Engineer: The target is a putative transcriptional regulator from bacteria.

Target sequence: MTDRFDSEAFYAALNAARLSKQMTWKDVAEEAGIAASTLSRIGHGAKPDVNGLAALLAWSNLKAEDFIRGAKTEEAEPLAKITALLRADPHLSTQNAQLMENIVISTYNKLRGT

Starting minibinder sequence: SNEEERLRKAYRLRIKQLREMIAYVKKLIKKLIEQGPDEPTNKMLIRQHRGIVRWGDSRIAGLQALIN

Backbone model:
Amino acid sequence: MTDRFDSEAFYAALNAARLSKQMTWKDVAEEAGIAASTLSRIGHGAKPDVNGLAALLAWSNLKAEDFIRGAKTEEAEPLAKITALLRADPHLSTQNAQLMENIVISTYNKLRGT
Amino acid sequence: SNEEERLRKAYRLRIKQLREMIAYVKKLIKKLIEQGPDEPTNKMLIRQHRGIVRWGDSRIAGLQALIN
Repeated sequence: MTDRFDSEAFYAALNAARLSKQMTWKDVAEEAGIAASTLSRIGHGAKPDVNGLAALLAWSNLKAEDFIRGAKTEEAEPLAKITALLRADPHLSTQNAQLMENIVISTYNKLRGT
Repeated sequence: SNEEERLRKAYRLRIKQLREMIAYVKKLIKKLIEQGPDEPTNKMLIRQHRGIVRWGDSRIAGLQALIN
């Protein structure tokens, strides 16, 4: 069975991000705050652990859902579309867009905890 | 013109996105009502989400006028 996390696609996207910033893999590891050996193992097919994945996503601004085969929860996709819509509307200030986002997101979280 | 058609296509897409948002916000209102509409936090959230729906409806109306 093929793994649900597409490590090959993830590493390819990291490499594209690295090249666009003109960085070595050592530079990436240092800036992301992970061991260079951890990043090297990922390049040879090892799955990242949770902390390594979080660090690399934060560094690269990639989204984990793009690399999980068949992944998108029904609830998460609508929230992402709503936040993008609100942030892009020229008739909302940044402050008001954030307020509306926070209202919707906090309500979603409240309801899922029940 | 091609520019006008590109603008109308963009407005229609935004209207579609706003309608999807309104539908989702209405689902949250329904769930808040089912949970307890008299609970003070739920009452406030229902009012706030109804405000978001009204904002969305107003934005759709404005975009429709630009398509005409």

Analyst: All structures and outcomes here are computed predictions about the binding interface, not measurements.

Engineer: The binder's M21, in helix 1, rests against target I82 and L85. Is M21->F deleterious to binding?

Analyst: No, it is predicted to be neutral, so the starting design remains the incumbent. F21 keeps both contacts and adds target L86, while binder Y24 reaches target V104. The ring appears to fit, but the extra contacts bring no clear benefit.

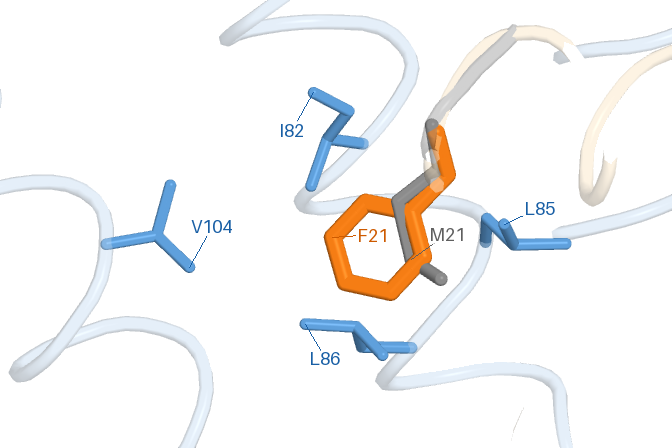
M21->F near target I82, L85, L86 and V104, with the old binder overlaid on the new pose, the old side chain gray, the new one orange and target residues blue. Only one of the repeated predictions is pictured each time, with dashes for its possible hydrogen bonds; the discussion ignores those that don't recur across predictions.

Engineer: R14, on the same binder helix, also touches target L85. What does R14->L do to binding?

Analyst: It weakens predicted binding. No reliable bound arrangement emerges, so contacts cannot explain the loss. Arginine's reach or charge may matter here.

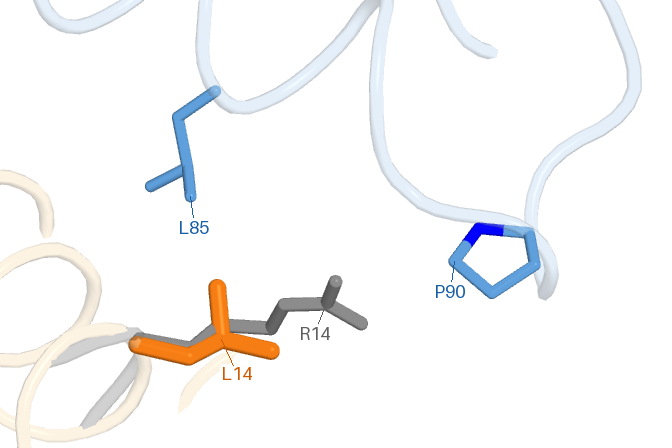
R14->L overlaid on the earlier pose, beside target L85 and P90.

Engineer: Take R14 again, along with binder Y24, which lies against target P78, L79 and I82. Is R14->A/Y24->A an upgrade over the incumbent?

Analyst: No, it's a large predicted downgrade, and the binder cannot be placed with confidence. Alanine probably leaves those nonpolar target residues uncovered, though the two mutations' shares of the loss are unknown.

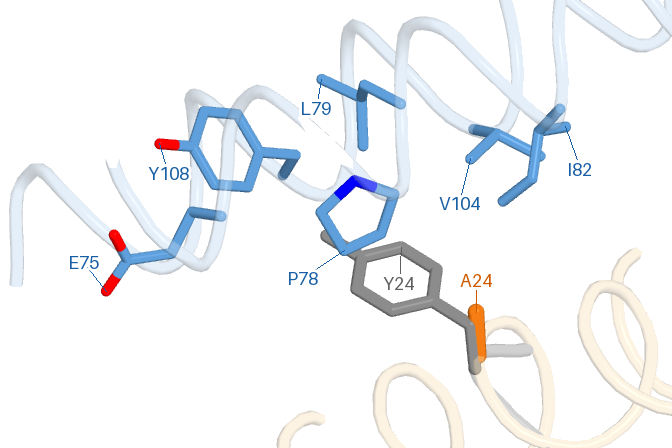
Y24->A overlaid on the earlier pose, among target E75, P78, L79, I82, V104 and Y108.

Engineer: In binder helix 2, W55 contacts target L86, D89, L92 and M100, while R59 forms a salt bridge with D89 and touches target H91. What's the binding verdict on W55->Y/R59->L?

Analyst: Unfavorable: much weaker predicted binding, with no dependable pose. Leucine cannot form the salt bridge, which is a plausible cause, but this design doesn't separate the mutations.

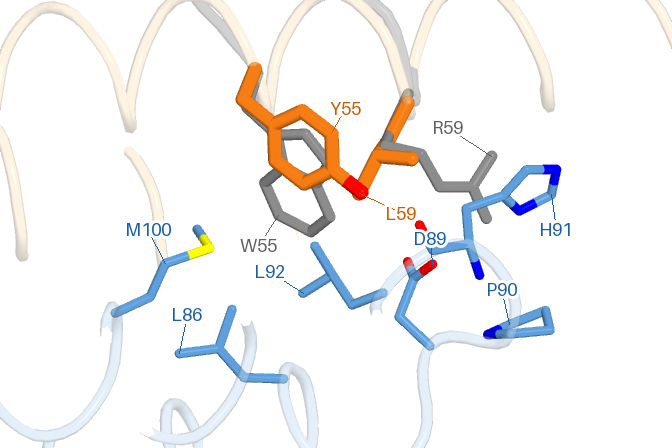
W55->Y/R59->L overlaid on the earlier pose, with target L86, D89, H91, L92 and M100.

Engineer: Binder L18, in helix 1, sits against target L85. Is L18->Y deleterious?

Analyst: No; it is predicted to be advantageous, and this design becomes the incumbent. Y18 still touches L85 and adds a hydrogen bond to target D89. Tyrosine likely suits this spot because its ring covers a nonpolar helix residue while its hydroxyl reaches the acidic side chain in the adjoining loop.

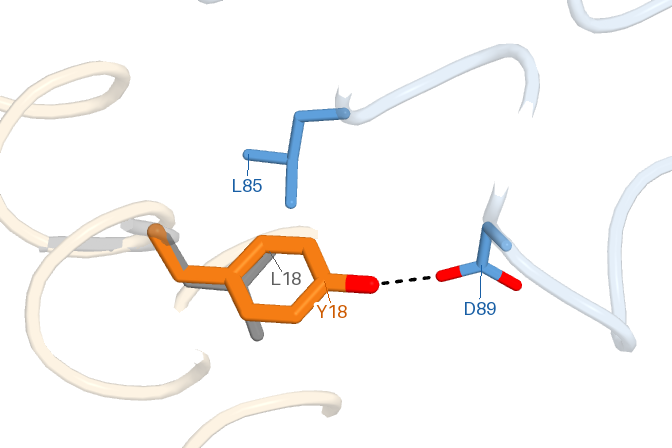
L18->Y beside target L85 and D89.

Engineer: Binder H49, in helix 2, meets target I103 and T107. What does H49->F do to binding?

Analyst: It sharply weakens predicted binding and leaves the pose uncertain. Phenylalanine is somewhat larger and lacks histidine's polar nitrogens, so it may be a poor neighbor for the T107 hydroxyl.

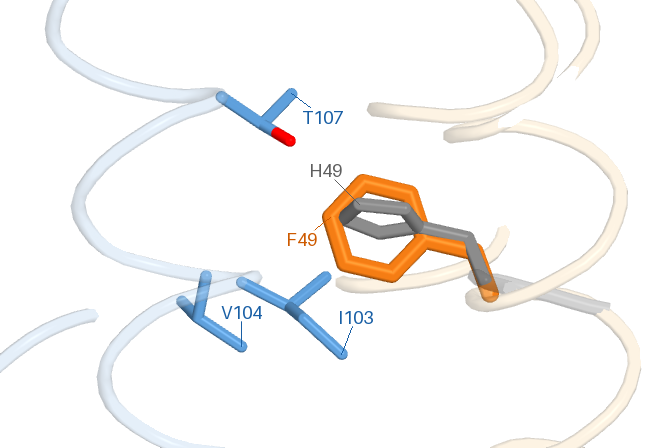
H49->F beside target I103, V104 and T107.

Engineer: Binder Y18 now spans target L85 and D89. Is Y18->G an upgrade over the incumbent?

Analyst: No, it's a steep predicted downgrade, without a trustworthy pose, so Y18 stays. Glycine offers neither the ring nor the hydroxyl, and its flexibility may also loosen helix 1.

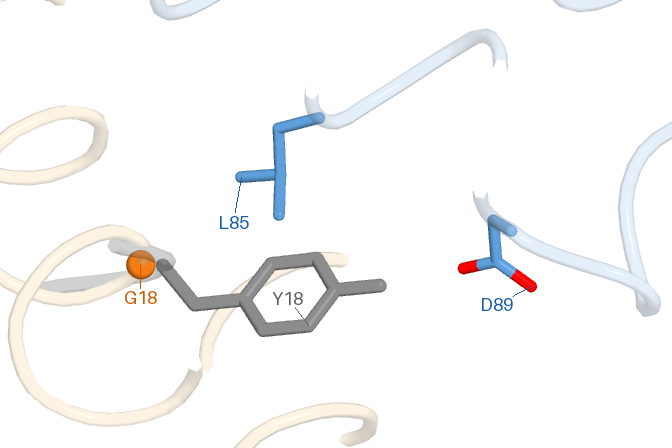
Y18->G beside target L85 and D89.

Engineer: Binder R59 pairs with target D89 and leans on H91. What's the verdict on R59->S?

Analyst: Unfavorable: binding is expected to weaken. S59 only grazes D89, and the salt bridge and H91 contact are gone. A short, uncharged side chain apparently cannot replace arginine at this target loop.

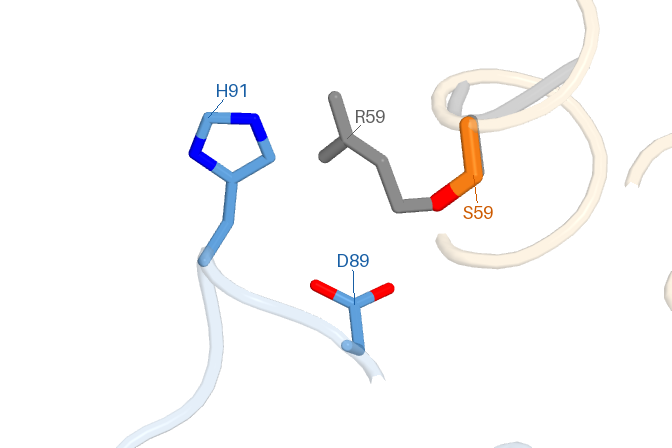
R59->S beside target D89 and H91.

Engineer: In the incumbent, K31 on helix 1 forms a salt bridge with target E75 and touches L111, while binder H49 meets target I103 and T107. Is K31->G/H49->N deleterious?

Analyst: No; it is highly advantageous in the predictions, and both mutations join Y18 in the incumbent. G31 hardly reaches L111, but N49 hydrogen-bonds to T107. Elsewhere, binder L28 gains contact with target L111, binder E39 forms a salt bridge with target K110, and binder I52 reaches target I103. A compact amide may suit T107, and the smaller side chains may let the helices settle more snugly on the target. Neither mutation can take the credit alone.

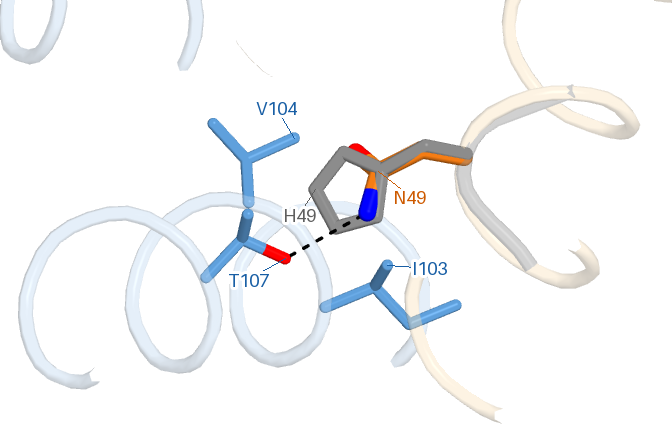
H49->N near target I103, V104 and T107, with the old binder overlaid on the new pose.

Engineer: Binder K9, in helix 1, has no consistent contact with the target. What does K9->A do to binding?

Analyst: Nothing notable; predicted binding holds steady, and the incumbent stands. A9 makes no lasting contact either, which probably explains the indifference.

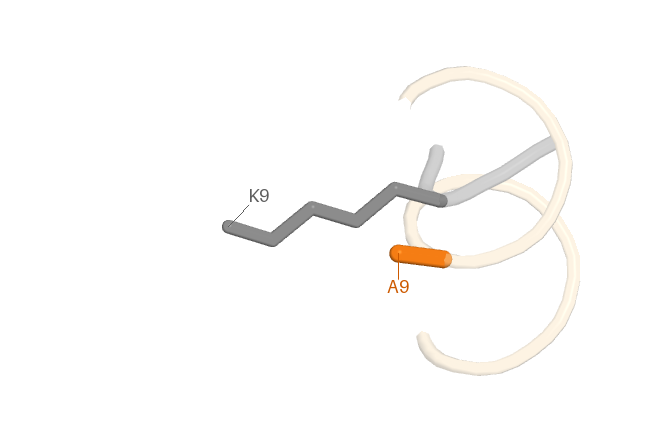
K9->A, with no target residue near enough to draw.

Engineer: K30, further along that helix, also lacks a regular target partner. Is K30->R an upgrade?

Analyst: No, it's modelled as a sideways move and isn't kept. Arginine preserves the positive charge and likewise finds no partner.

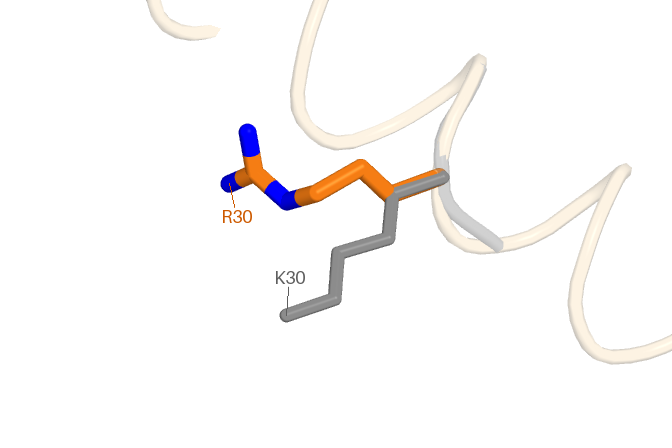
K30->R, with the old binder overlaid on the new pose and no target residue close enough to show.

Engineer: Binder W55 lies against target L86, D89, L92 and M100. What's the verdict on W55->Y by itself?

Analyst: Favorable: stronger predicted binding, making this the incumbent. Y55 gives up L86 but keeps the other contacts and hydrogen-bonds to D89. Its hydroxyl seems to repay the smaller ring. That points to R59->L as the likely trouble in the earlier pair, although the binder has since changed elsewhere.

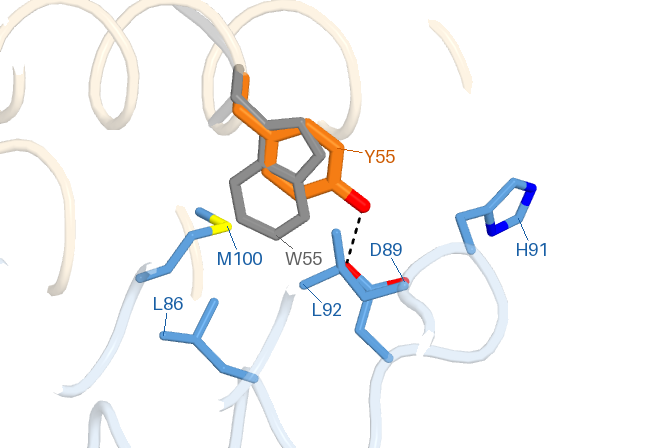
W55->Y among target L86, D89, H91, L92 and M100.

Engineer: Binder A23, in helix 1, makes no persistent target contact. Is A23->K deleterious?

Analyst: No, it is computed to be neutral, and A23 stays. Lysine doesn't engage the target either, so its length and charge probably count for little here.

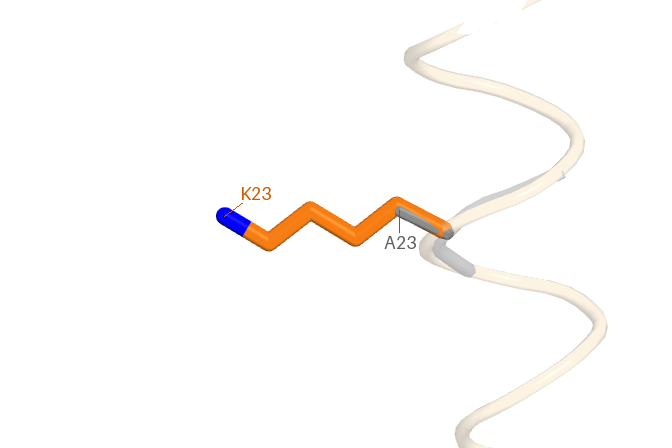
A23->K, with no target residue within drawing range.

Engineer: Binder G31 just brushes target L111, and binder N49 hydrogen-bonds to target T107. What does G31->F/N49->T do to binding?

Analyst: It weakens modelled binding. F31 now rests on L111, while T49 touches T107 without the hydrogen bond. Losing that bond may outweigh the added packing, or the bulky ring may hinder a close fit; the pair leaves this unresolved.

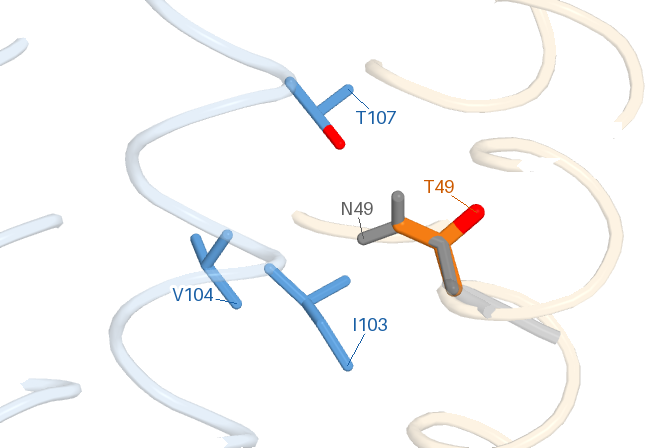
N49->T beside target I103, V104 and T107.

Engineer: On binder helix 2, I52 contacts target M100 and I103, and R59 engages target D89 and H91. Is I52->Y/R59->A an upgrade over the incumbent?

Analyst: No, it's a major predicted downgrade. Y52 retains both contacts and adds a hydrogen bond to the M100 backbone, but A59 has no stable hold on the target. The lost salt bridge likely contributes, as with the other R59 replacements. Whether Y52 helps or hurts by itself is unknown.

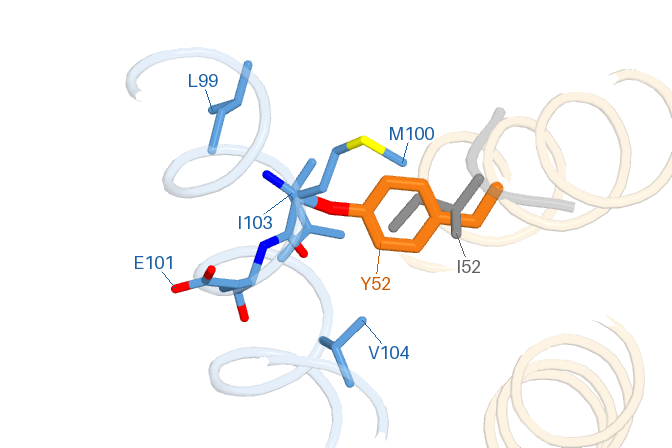
I52->Y among target L99, M100, E101, I103 and V104.

Engineer: Binder Y24 covers target P78, L79 and I82. What's the verdict on Y24->F?

Analyst: Indifferent: no real change in predicted binding, so Y24 stays. F24 keeps P78 and I82, loses L79, and picks up target E75, V104 and Y108. Binder L28 also reaches Y108. Either ring seems adequate, which suggests the hydroxyl is dispensable here.

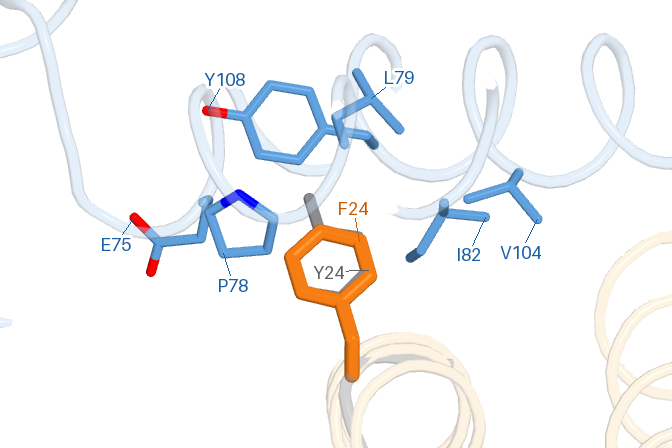
Y24->F among target E75, P78, L79, I82, V104 and Y108, with the old binder overlaid on the new pose.

Engineer: Which design comes out best overall?

Analyst: The one carrying L18->Y/K31->G/H49->N/W55->Y. It is predicted to bind far better than the start, and its interface is modelled with confidence.

Its sequence: SNEEERLRKAYRLRIKQYREMIAYVKKLIKGLIEQGPDEPTNKMLIRQNRGIVRYGDSRIAGLQALIN

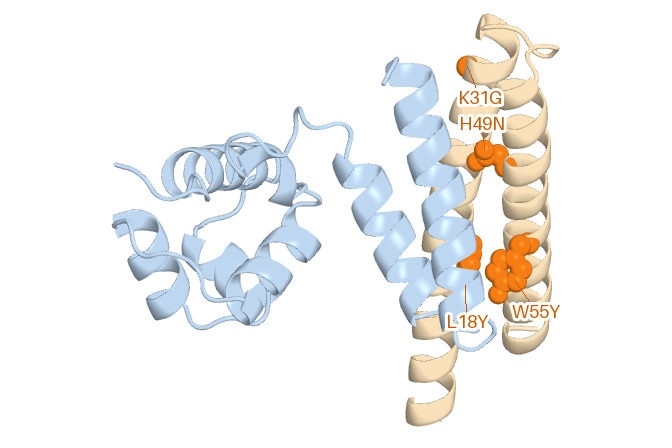
The whole final complex, with the target pale blue, the binder pale orange and side chains that differ from the start as orange spheres.

Engineer: What does this target want from a binder?

Analyst: The predictions favor nonpolar cover for its helices, combined with well-placed polar partners. Target D89 is a focus: binder tyrosines at 18 and 55 hydrogen-bond to it while packing on nearby residues, and arginine at 59 supplies the opposite charge.

Along the target helices, the binder does well with methionine or phenylalanine at 21 against I82 and L85, and an aromatic ring at 24 against P78 and I82. Binder leucines at 28 and 32 cover target T107 and L111, and isoleucine at 52 covers target M100 and I103. Asparagine at binder 49, bonded to T107, is favored together with glycine at 31. Binder Q35, E39 and N42 give target K110 polar partners, though none is varied here.

The predictions argue against replacing binder R59, putting glycine at 18 or phenylalanine at 49, or making the pairs G31->F/N49->T and R14->A/Y24->A. They also disfavor leucine at 14, even though R14 makes no steady contact in the best design. The substitutions at binder 9, 23 and 30, which don't engage the target, offer no predicted gain.